Student: An exposed methionine sits in the site this antibody Fv is modelled against, on the MTTase N-terminal domain of Bacillus subtilis MtaB, the threonylcarbamoyladenosine tRNA methylthiotransferase.

The target sequence is: ATVAFHTLGCKVNHYETEAIWQLFKEAGYERRDFEQTADVYVINTCTVTNTGDKKSRQVIRRAIRQNPDGVICVTGCYAQTSPAEIMAIPGVDIVVGTQDREKMLGYIDQYRE

The starting design is: VH: QVQLVQSGAEVKKPGSSVKVSCKASGGSLRPLGVSWVRQAPGQGLEWMGRINLLTGITNYAQKFQGRVTITADKSTSTAYMELSSLRSEDTAVYYCARGSNEYKRLYNLRYMAVWGQGTAVTVSS VL: DIQMTQSPSSLSASVGDRVTITCRASQSVEEYLSWYQQKPGKAPKLLIYAADRLHSGVPSRFSGSGSGTDFTLTITSLQPEDFATYYCQQGEILPATFGQGTKVEIK

Co-folded model of the target and the binder:
């Protein structure tokens, strides 16, 4: 299976994305660029701005265009504190807070079945 | 193949609560959302909210926020909708609905392919 | 919330007629529009999903078209079992919203 990542925000979020990638790598995933077709798209966001939802929607739409059957997973501290708001964004399939990232692969496996 | 069977009609007094059940049968468990939609007598359809059966995350229409609670029990393949502080305006038929496993994922969660038979709830003094 | 407006509110037609019902969204919902048929005392039944895709088991006389804000449901040869109320529904943005309905009566 293949996975692509997109990080919105600062250096801390980029470190977190790389830690999440290590979980996927251990599970046998091949990493792809976000502009490529992938089975899973992971979007890490902790940047809160008045336009944060706008950027997140744009990123999600790009992923949908790349693979309409791809799984859209959103994570980050915003996903931890406001999961229902993230789930309401069109195209989002799975929301996982940073404290629950070990569950992410399990949810993805169930969703892809 | 999948059938949604809802609990029976209820007559309630203003100020009380109602809890309607929706049991899925005849198919495999899938990470699908269950939505709740109501219809007042002579009126159109009104979406109330949904639950993601995989994660348990809920979304509610703002009109019902604070009065509606949607839950699910995966072991029994049953979803529940509870509406509190009932008023006469809540008199309606309440439906549960879900998507179909036949379609691409993107379409599955946006459309209601399978509907329960409906539960009539009458709120009267 | 996205407002969905159907036209007409009701219509009468004869068996064999071509019937067209329109649905207009207050903002773009792309192709995420569905059509439902509802008969008195029954739950709605899905007819069309993704604007123009026929749900499994639905007769081919039903078709959908449109994208963005303007959508159409067409019945090409109206049958006696087609008298019902028809609803459009957008699924792009929560809360999901329905049109007010179009009652089709057969004369």
């Amino acid at each position: 299976a293949t996975v692509a990542f997109h990080t919105l925000g600062c250096k801390v979020n980029h470190y977190e994305t790389e830690a999440i990638w290590q979980l996927f790598k251990e599970a046998g995933y091949e990493r792809r660029d976000f502009e490529q077709t992938a089975d899973v798209y992971v979007i890490n966001t902790c940047t809160v701005t008045n336009t944060g939802d706008k950027k997140s929607r744009q990123v999600i739409r790009r992923a949908i265009r790349q693979n309409p059957d791809g799984v859209i997973c959103v994570t980050g501290c915003y996903a931890q504190t406001s999961p229902a708001e993230i789930m309401a964004i069109p195209g989002v399939d799975i929301v996982v807070g940073t404290q629950d990232r070990e569950k992410m692969l399990g949810y993805i496996d169930q969703y892809r079945e | 193949q999948v059938q949604l069977v809802q609990s029976g009609a209820e007559v309630k007094k203003p100020g009380s609560s109602v809890k309607v059940s929706c049991k899925a049968s005849g198919g495999s468990l899938r990470p699908l959302g269950v939505s709740w939609v109501r219809q007042a007598p002579g009126q159109g359809l009104e979406w109330m909210g949904r639950i993601n059966l995989l994660t348990g995350i809920t979304n509610y229409a703002q009109k019902f926020q604070g009065r509606v609670t949607i839950t699910a029990d995966k072991s029994t393949s049953t979803a529940y909708m509870e509406l509190s502080s009932l008023r006469s305006e809540d008199t309606a038929v309440y439906y549960c609905a879900r998507g179909s496993n036949e379609y691409k994922r993107l379409y599955n969660l946006r459309y209601m392919a399978v509907w329960g038979q409906g539960t009539a709830v009458t709120v009267s003094s | 919330d996205i407002q969905m407006t159907q036209s007409p509110s009701s219509l009468s037609a004869s068996v064999g007629d071509r019937v067209t019902i329109t649905c207009r969204a207050s903002q773009s919902v792309e192709e995420y529009l569905s059509w439902y048929q509802q008969k008195p005392g029954k739950a709605p039944k899905l007819l069309i999903y993704a604007a123009d895709r026929l749900h499994s088991g639905v007769p081919s006389r039903f078709s959908g078209s449109g994208s963005g804000t303007d959508f159409t449901l067409t019945i090409t040869s109206l049958q006696p079992e087609d008298f019902a109320t028809y609803y459009c529904q957008q699924g792009e943005i929560l809360p999901a919203t329905f049109g007010q309905g179009t009652k089709v009566e057969i004369k």

How do they meet?

Tutor: All structures and binding effects here are predicted by computation, not measured in a laboratory. Numbering runs sequentially along each chain. Heavy-chain CDR-H2 covers that methionine, target Met87, along with Ile94 and Tyr107. CDR-H3 reaches target Ile64 and Asp93, and the light chain meets target Ala88 and Pro90.

Student: Does heavy-chain R30L/P31D help or hurt?

Tutor: It is predicted to hurt. Heavy-chain Arg30 hydrogen-bonds to the backbone of target Glu113, while heavy-chain Pro31 grazes target Gln110 and Tyr111. A leucine side chain cannot make that bond, but this design has no reliable placement on the target, so the cause is uncertain.

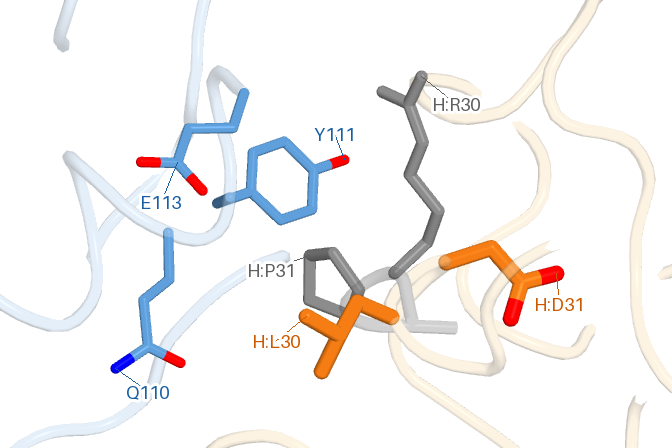
Heavy-chain R30L/P31D, with old side chains gray, new ones orange, and target Gln110, Tyr111 and Glu113 blue. The close-ups each come from a single predicted structure, whose polar contacts are dashed; the text counts only contacts that most of the models share.

Student: How's binding affected by heavy-chain R30K/L106W?

Tutor: Negatively, in the prediction. Lysine shortens the reach toward target Glu113, and tryptophan adds bulk where heavy-chain Leu106 rests against target Ile64. Either could matter, but the new contacts cannot be determined.

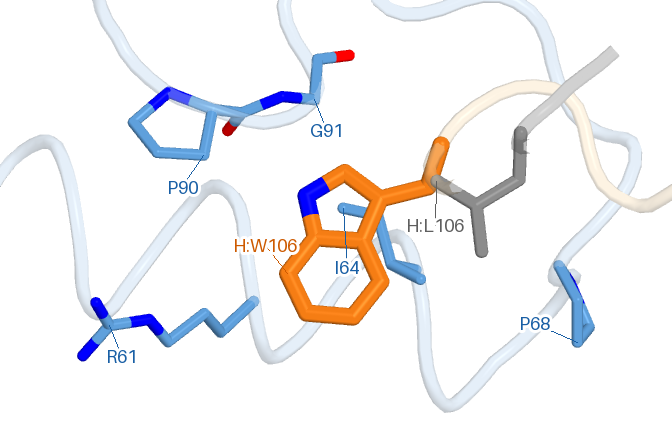
Heavy-chain L106W with target Arg61, Ile64 and Pro90.

Student: Is heavy-chain R105H with light-chain E30Q/L94I an upgrade or a downgrade?

Tutor: A predicted downgrade, so the starting design stays. Heavy-chain Arg105 forms a salt bridge with target Asp93, bonds to the Gly70 backbone and lies against Tyr111. Histidine, shorter and mostly neutral, probably cannot do the same. Light-chain Glu30 skims target Arg61 and light-chain Leu94 touches target Ala88, and without a dependable new pose their mutations remain suspects too.

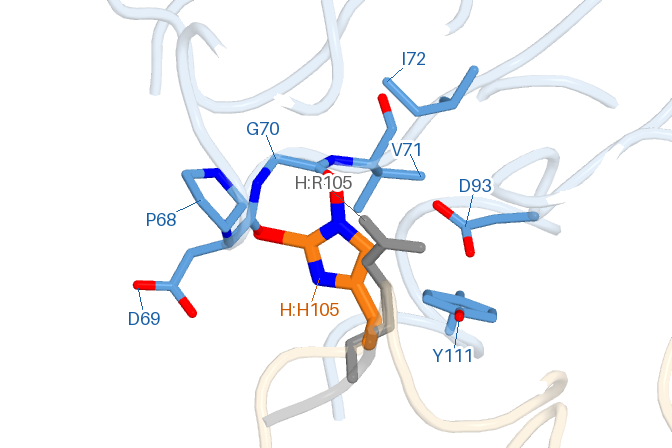
Heavy-chain R105H with target Gly70, Asp93 and Tyr111.

Student: Does heavy-chain T55Q/T58F help or hurt?

Tutor: It helps predicted binding greatly and becomes the best design so far. Heavy-chain Thr55 lies against target Tyr107. The longer glutamine keeps that contact, adds target Ile94 and hydrogen-bonds to the backbone of Val95. Heavy-chain position 58 only grazes target Ala84 either way, so glutamine is the likelier contributor. Elsewhere, light-chain Glu92 trades target Pro90 for a salt bridge with Arg57, while heavy-chain Arg110 picks up that proline.

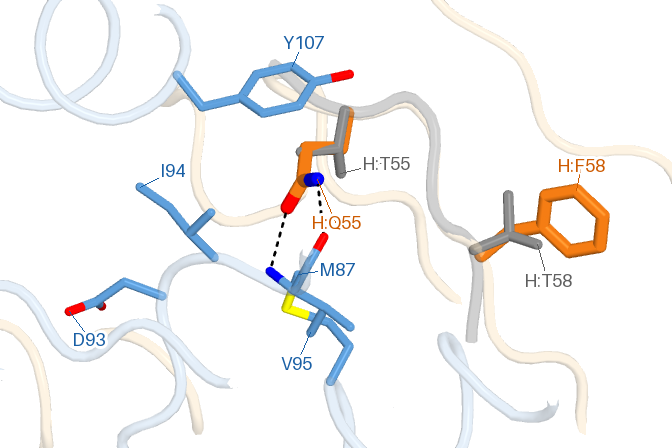
Heavy-chain T55Q/T58F with target Ile94, Val95 and Tyr107.

Student: How's binding affected by heavy-chain L32V/Q55L/F58L/L109Q?

Tutor: Very negatively, as computed. Heavy-chain Leu55 nestles against target Met87, Ile94 and Tyr107 but loses the Val95 backbone bond, and heavy-chain Leu54 leaves target Ile94. The other mutated positions have little or no contact before or after. This suggests that greasy contact cannot replace the amide's bond, though the mutations are not separated.

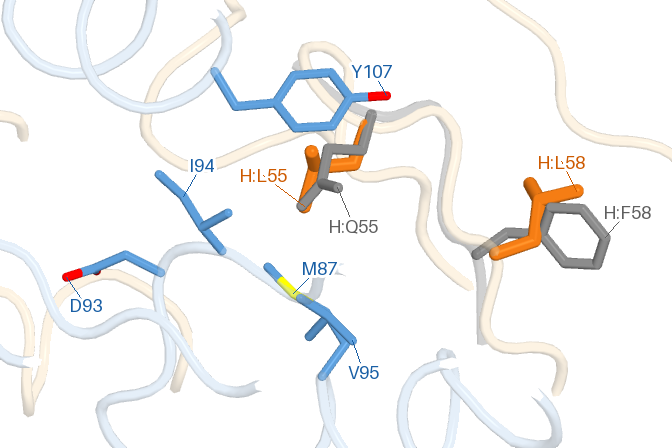
Heavy-chain Q55L/F58L with target Met87, Ile94, Val95 and Tyr107.

Student: Is heavy-chain L32I/I57M with light-chain Y32L an upgrade or a downgrade?

Tutor: Neither; a predicted sideways move, and it is not kept. At heavy-chain 57, methionine retains target Pro83 and Met87 and exchanges Ala84 for Val95. Light-chain 32 stays on target Pro90, heavy-chain 32 stays out of steady contact, and light-chain Glu31 gains a salt bridge with target Arg61. These hydrophobic replacements appear tolerated.

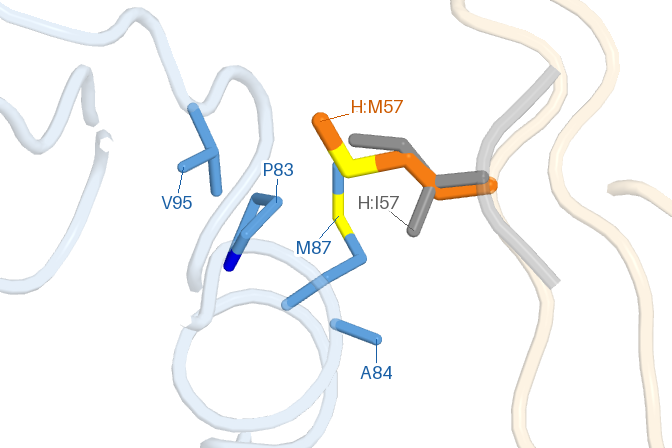
Heavy-chain I57M with target Pro83, Ala84, Met87 and Val95.

Student: Does heavy-chain L32G/K104I help or hurt?

Tutor: Neither, by prediction, so the best design so far stands. Heavy-chain Lys104 leans on target Pro68 and isoleucine lets go, suggesting that this contact is dispensable. Heavy-chain 32 has no stable partner in either form.

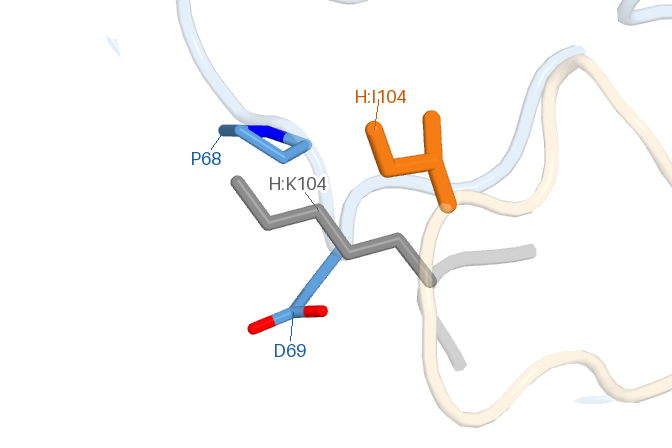
Heavy-chain K104I with target Pro68 and Asp69.

Student: How's binding affected by heavy-chain Q55I/R105Y?

Tutor: Negatively, by a large predicted margin. Isoleucine lacks the amide that bonds to target Val95. Tyrosine lacks the charge of the arginine, which pairs with target Asp93 and bonds to the Asp69 and Gly70 backbones. Removing these polar anchors together may be why no convincing pose emerges.

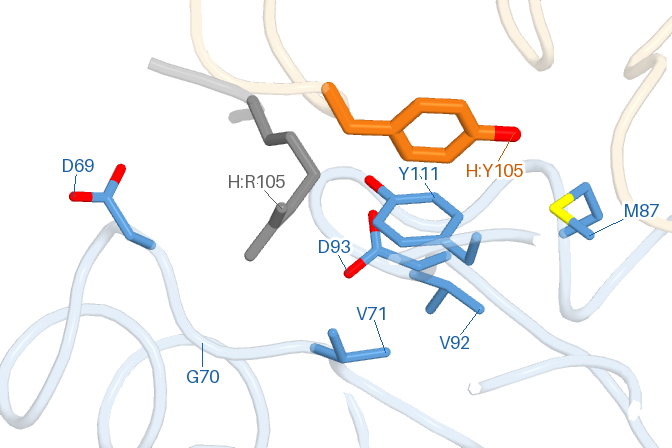
Heavy-chain R105Y, laid onto the earlier design's pose, with target Asp69, Gly70 and Asp93.

Student: Is heavy-chain I57R/K104D/L106F an upgrade or a downgrade?

Tutor: A steep predicted downgrade. The new arrangement is uncertain, but the old one offers clues. Arginine brings charge to the nonpolar patch of target Pro83, Ala84 and Met87. Aspartate replaces the lysine on target Pro68, next to acidic Asp69, and phenylalanine may crowd target Ile64.

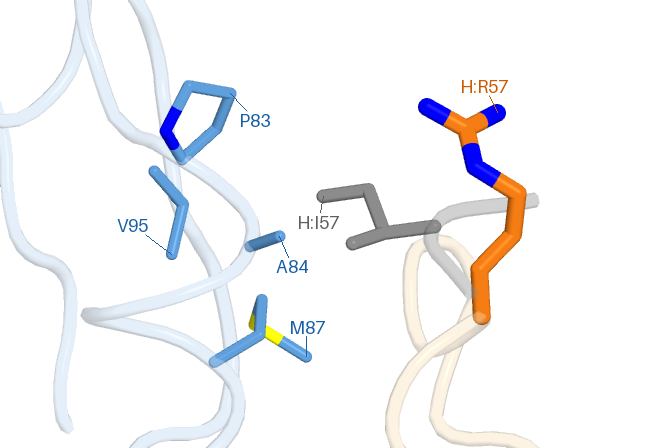
Heavy-chain I57R with target Pro83, Ala84 and Met87.

Student: Does heavy-chain N52R/Q55I/I57W help or hurt?

Tutor: It hurts modelled binding badly, and the pose shifts. Where heavy-chain Asn52 only brushes target Met87 and Asp93, arginine pairs with Asp93 and hydrogen-bonds to Tyr111 and the Val92 backbone. The tryptophan leaves target Pro83 and Ala84 for the stretch from Val92 to Val95. But heavy-chain 55 loses its bond to target Val95, and both it and heavy-chain Leu54 come off target Ile94 and Tyr107. The new contacts apparently cannot repay those losses.

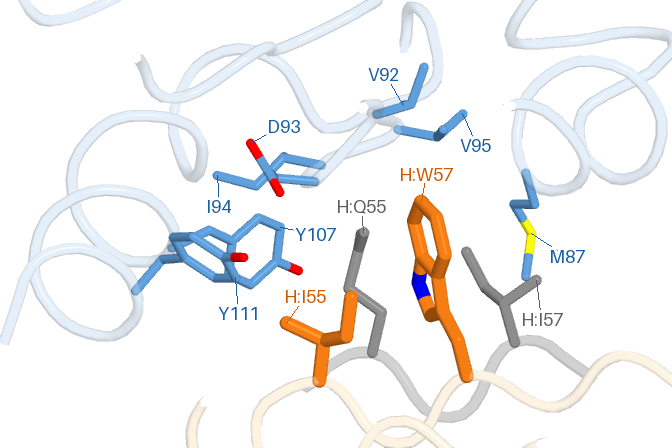
Heavy-chain Q55I/I57W with target Met87, Ile94, Val95 and Tyr107.

Student: How's binding affected by heavy-chain P31S/F58T/N108K?

Tutor: Positively, in the prediction, making this the best design so far. The contacts do not explain it. Heavy-chain 31 and 108 have no steady partner before or after, heavy-chain 58 still skims target Ala84, and heavy-chain Lys104 loses target Pro68. The return to threonine does suggest that heavy-chain Phe58 is unnecessary.

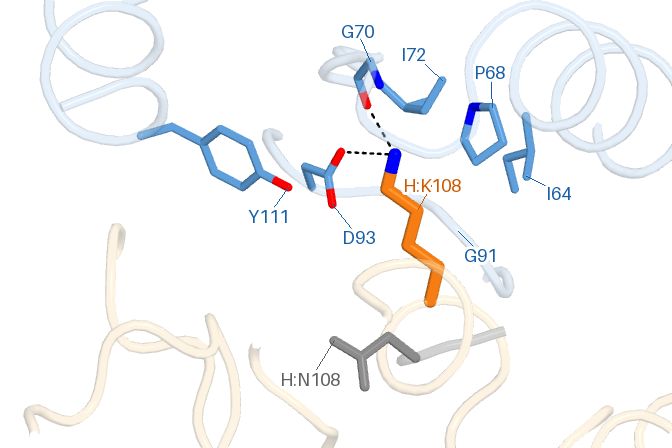
Heavy-chain N108K, with the old binder laid onto the new pose, alongside target Ile64, Gly70, Gly91 and Asp93.

Student: Is heavy-chain R30S/L54W an upgrade or a downgrade?

Tutor: A downgrade is predicted. Heavy-chain Leu54 fits among target Ile94, Tyr107, Gln110 and Tyr111. Tryptophan keeps only Gln110 and Tyr111, perhaps because it is too large to sit as deeply. Heavy-chain 30 stays marginal near target Glu113, and new contacts from heavy-chain Arg105 to target Asp69 and Val71 evidently do not compensate.

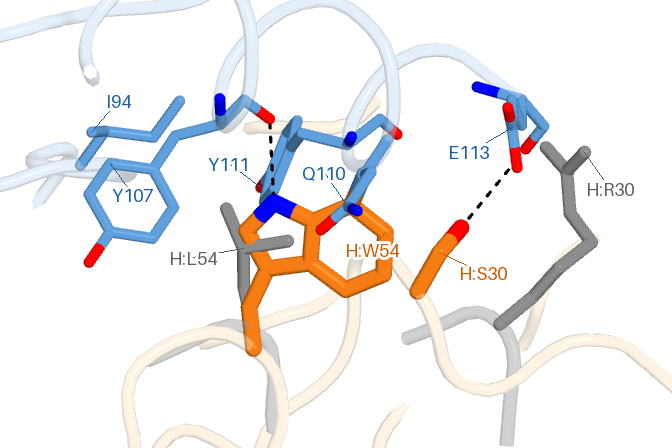
Heavy-chain R30S/L54W with target Ile94, Tyr107, Gln110, Tyr111 and Glu113.

Student: Does heavy-chain L54G/K104L with light-chain G91D/E92Q help or hurt?

Tutor: It is expected to hurt severely, and no trustworthy pose results. Glycine removes the side chain that fills the space between target Ile94, Tyr107 and Tyr111. That is the likeliest cause, since the other replaced residues have at most glancing contact.

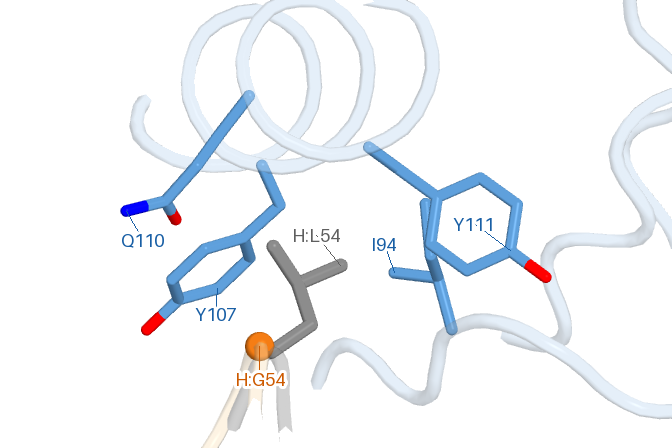
Heavy-chain L54G with target Ile94, Tyr107, Gln110 and Tyr111.

Student: How's binding affected by heavy-chain L54F/Q55N/N59D/K108I?

Tutor: Very negatively, as modelled, with no settled placement to inspect. Phenylalanine may fit poorly beside target Ile94, and asparagine may fall short of the Val95 backbone. Heavy-chain Asn59 bonds to the backbone of target Ala84, and aspartate could not replace it as a donor. Heavy-chain Lys108 has no steady contact here, though losing its charge could matter too.

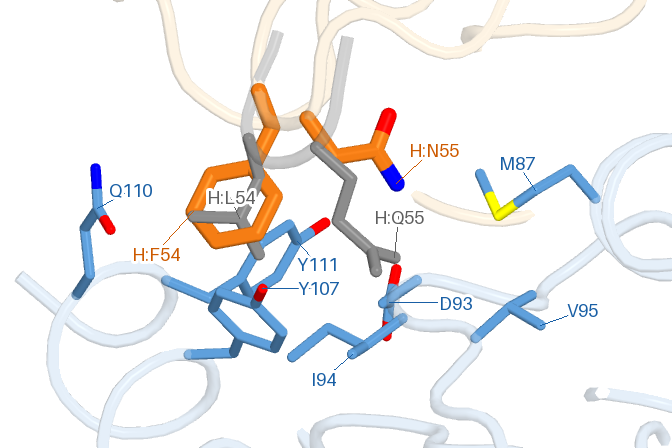
Heavy-chain L54F/Q55N with target Ile94, Val95, Tyr107 and Tyr111.

Student: Is heavy-chain G33L/R105L with light-chain E31D/E92Y an upgrade or a downgrade?

Tutor: A predicted upgrade, and now the best design so far. Light-chain 31, previously unengaged, forms a salt bridge with target Arg61. Light-chain 92 goes from grazing target Pro90 to lying against Arg57 and bonding to it through its own backbone. An acid and an aromatic ring both suit arginines, which may explain the gain. Heavy-chain Arg105 by now only brushes target Ile64 and Pro68, so leucine, still brushing Ile64, has no salt bridge to lose. Heavy-chain 33 stays out of steady contact.

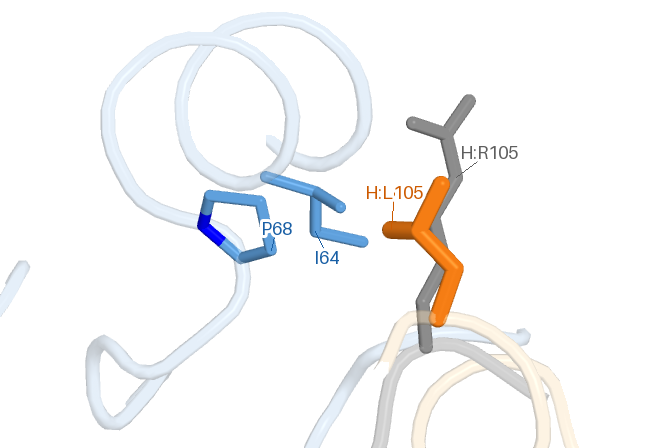
Heavy-chain R105L with target Ile64 and Pro68.

Student: Does heavy-chain N52D/L109M help or hurt?

Tutor: It hurts predicted binding sharply. Heavy-chain Leu109 rests on target Arg61 and Pro90, whereas methionine finds no lasting contact. Heavy-chain Arg110 loses its bonds to the target Met87 and Ile89 backbones, and heavy-chain Leu54 slips off target Ile94. Heavy-chain 52 still touches target Met87, but its new charge may be unwelcome near Asp93. Either mutation could be responsible.

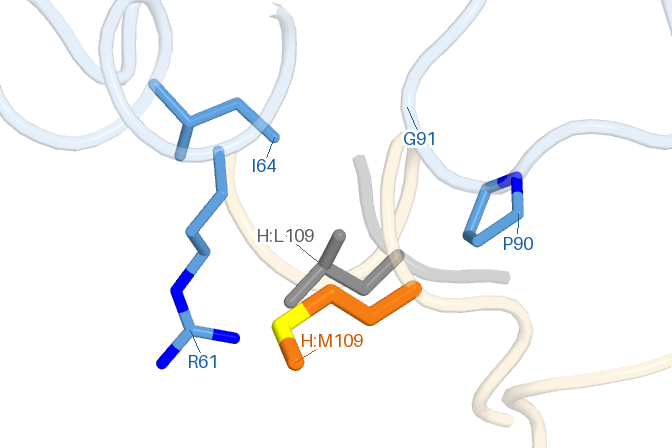
Heavy-chain L109M with target Arg61, Ile64 and Pro90.

Student: Which design comes out best overall?

Tutor: The one carrying heavy-chain P31S/G33L/T55Q/R105L/N108K and light-chain E31D/E92Y. It is predicted to bind far better than the start, with a confidently modelled interface.

Its sequence is: VH: QVQLVQSGAEVKKPGSSVKVSCKASGGSLRSLLVSWVRQAPGQGLEWMGRINLLQGITNYAQKFQGRVTITADKSTSTAYMELSSLRSEDTAVYYCARGSNEYKLLYKLRYMAVWGQGTAVTVSS VL: DIQMTQSPSSLSASVGDRVTITCRASQSVEDYLSWYQQKPGKAPKLLIYAADRLHSGVPSRFSGSGSGTDFTLTITSLQPEDFATYYCQQGYILPATFGQGTKVEIK

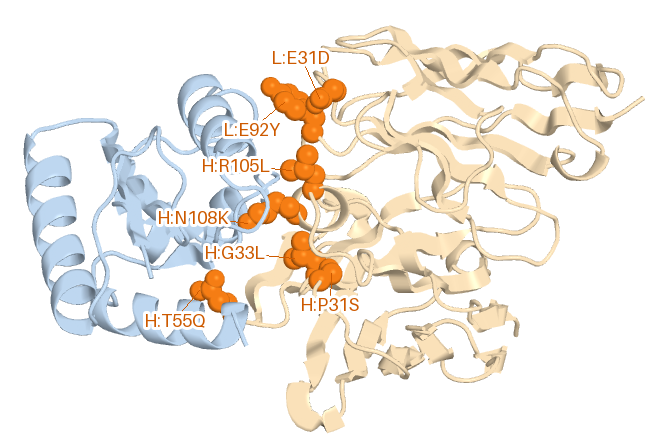
The whole final complex, with the target pale blue, the binder pale orange and side chains that differ from the start as orange spheres.

Student: So what does this target want from a binder?

Tutor: Since the mutations come in groups, individual roles are inferences. On the heavy chain, the predictions favor a medium aliphatic side chain, Leu54, against target Ile94, Tyr107 and Tyr111, and a long amide, Gln55, reaching the target Val95 backbone. Isoleucine or methionine at heavy-chain 57 covers target Pro83 and Met87, while neutral heavy-chain Asn52 and Asn59 meet target Met87 and Ala84, respectively.

They also favor a positive charge at target Asp93, supplied initially by heavy-chain Arg105 and in the final model by heavy-chain Lys108. Beside it, heavy-chain Leu109 covers target Pro90, and heavy-chain Arg110 bonds to the target backbone at Met87, Ile89 and Val92. Acidic Asp31 and aromatic Tyr32 and Tyr92 on the light chain engage target Arg61 and Arg57.

On the heavy chain, the predictions argue against glycine or aromatics at 54, shorter or purely hydrophobic side chains at 55, arginine or tryptophan at 57, charge at 52, aromatics at 106, and replacing Leu109.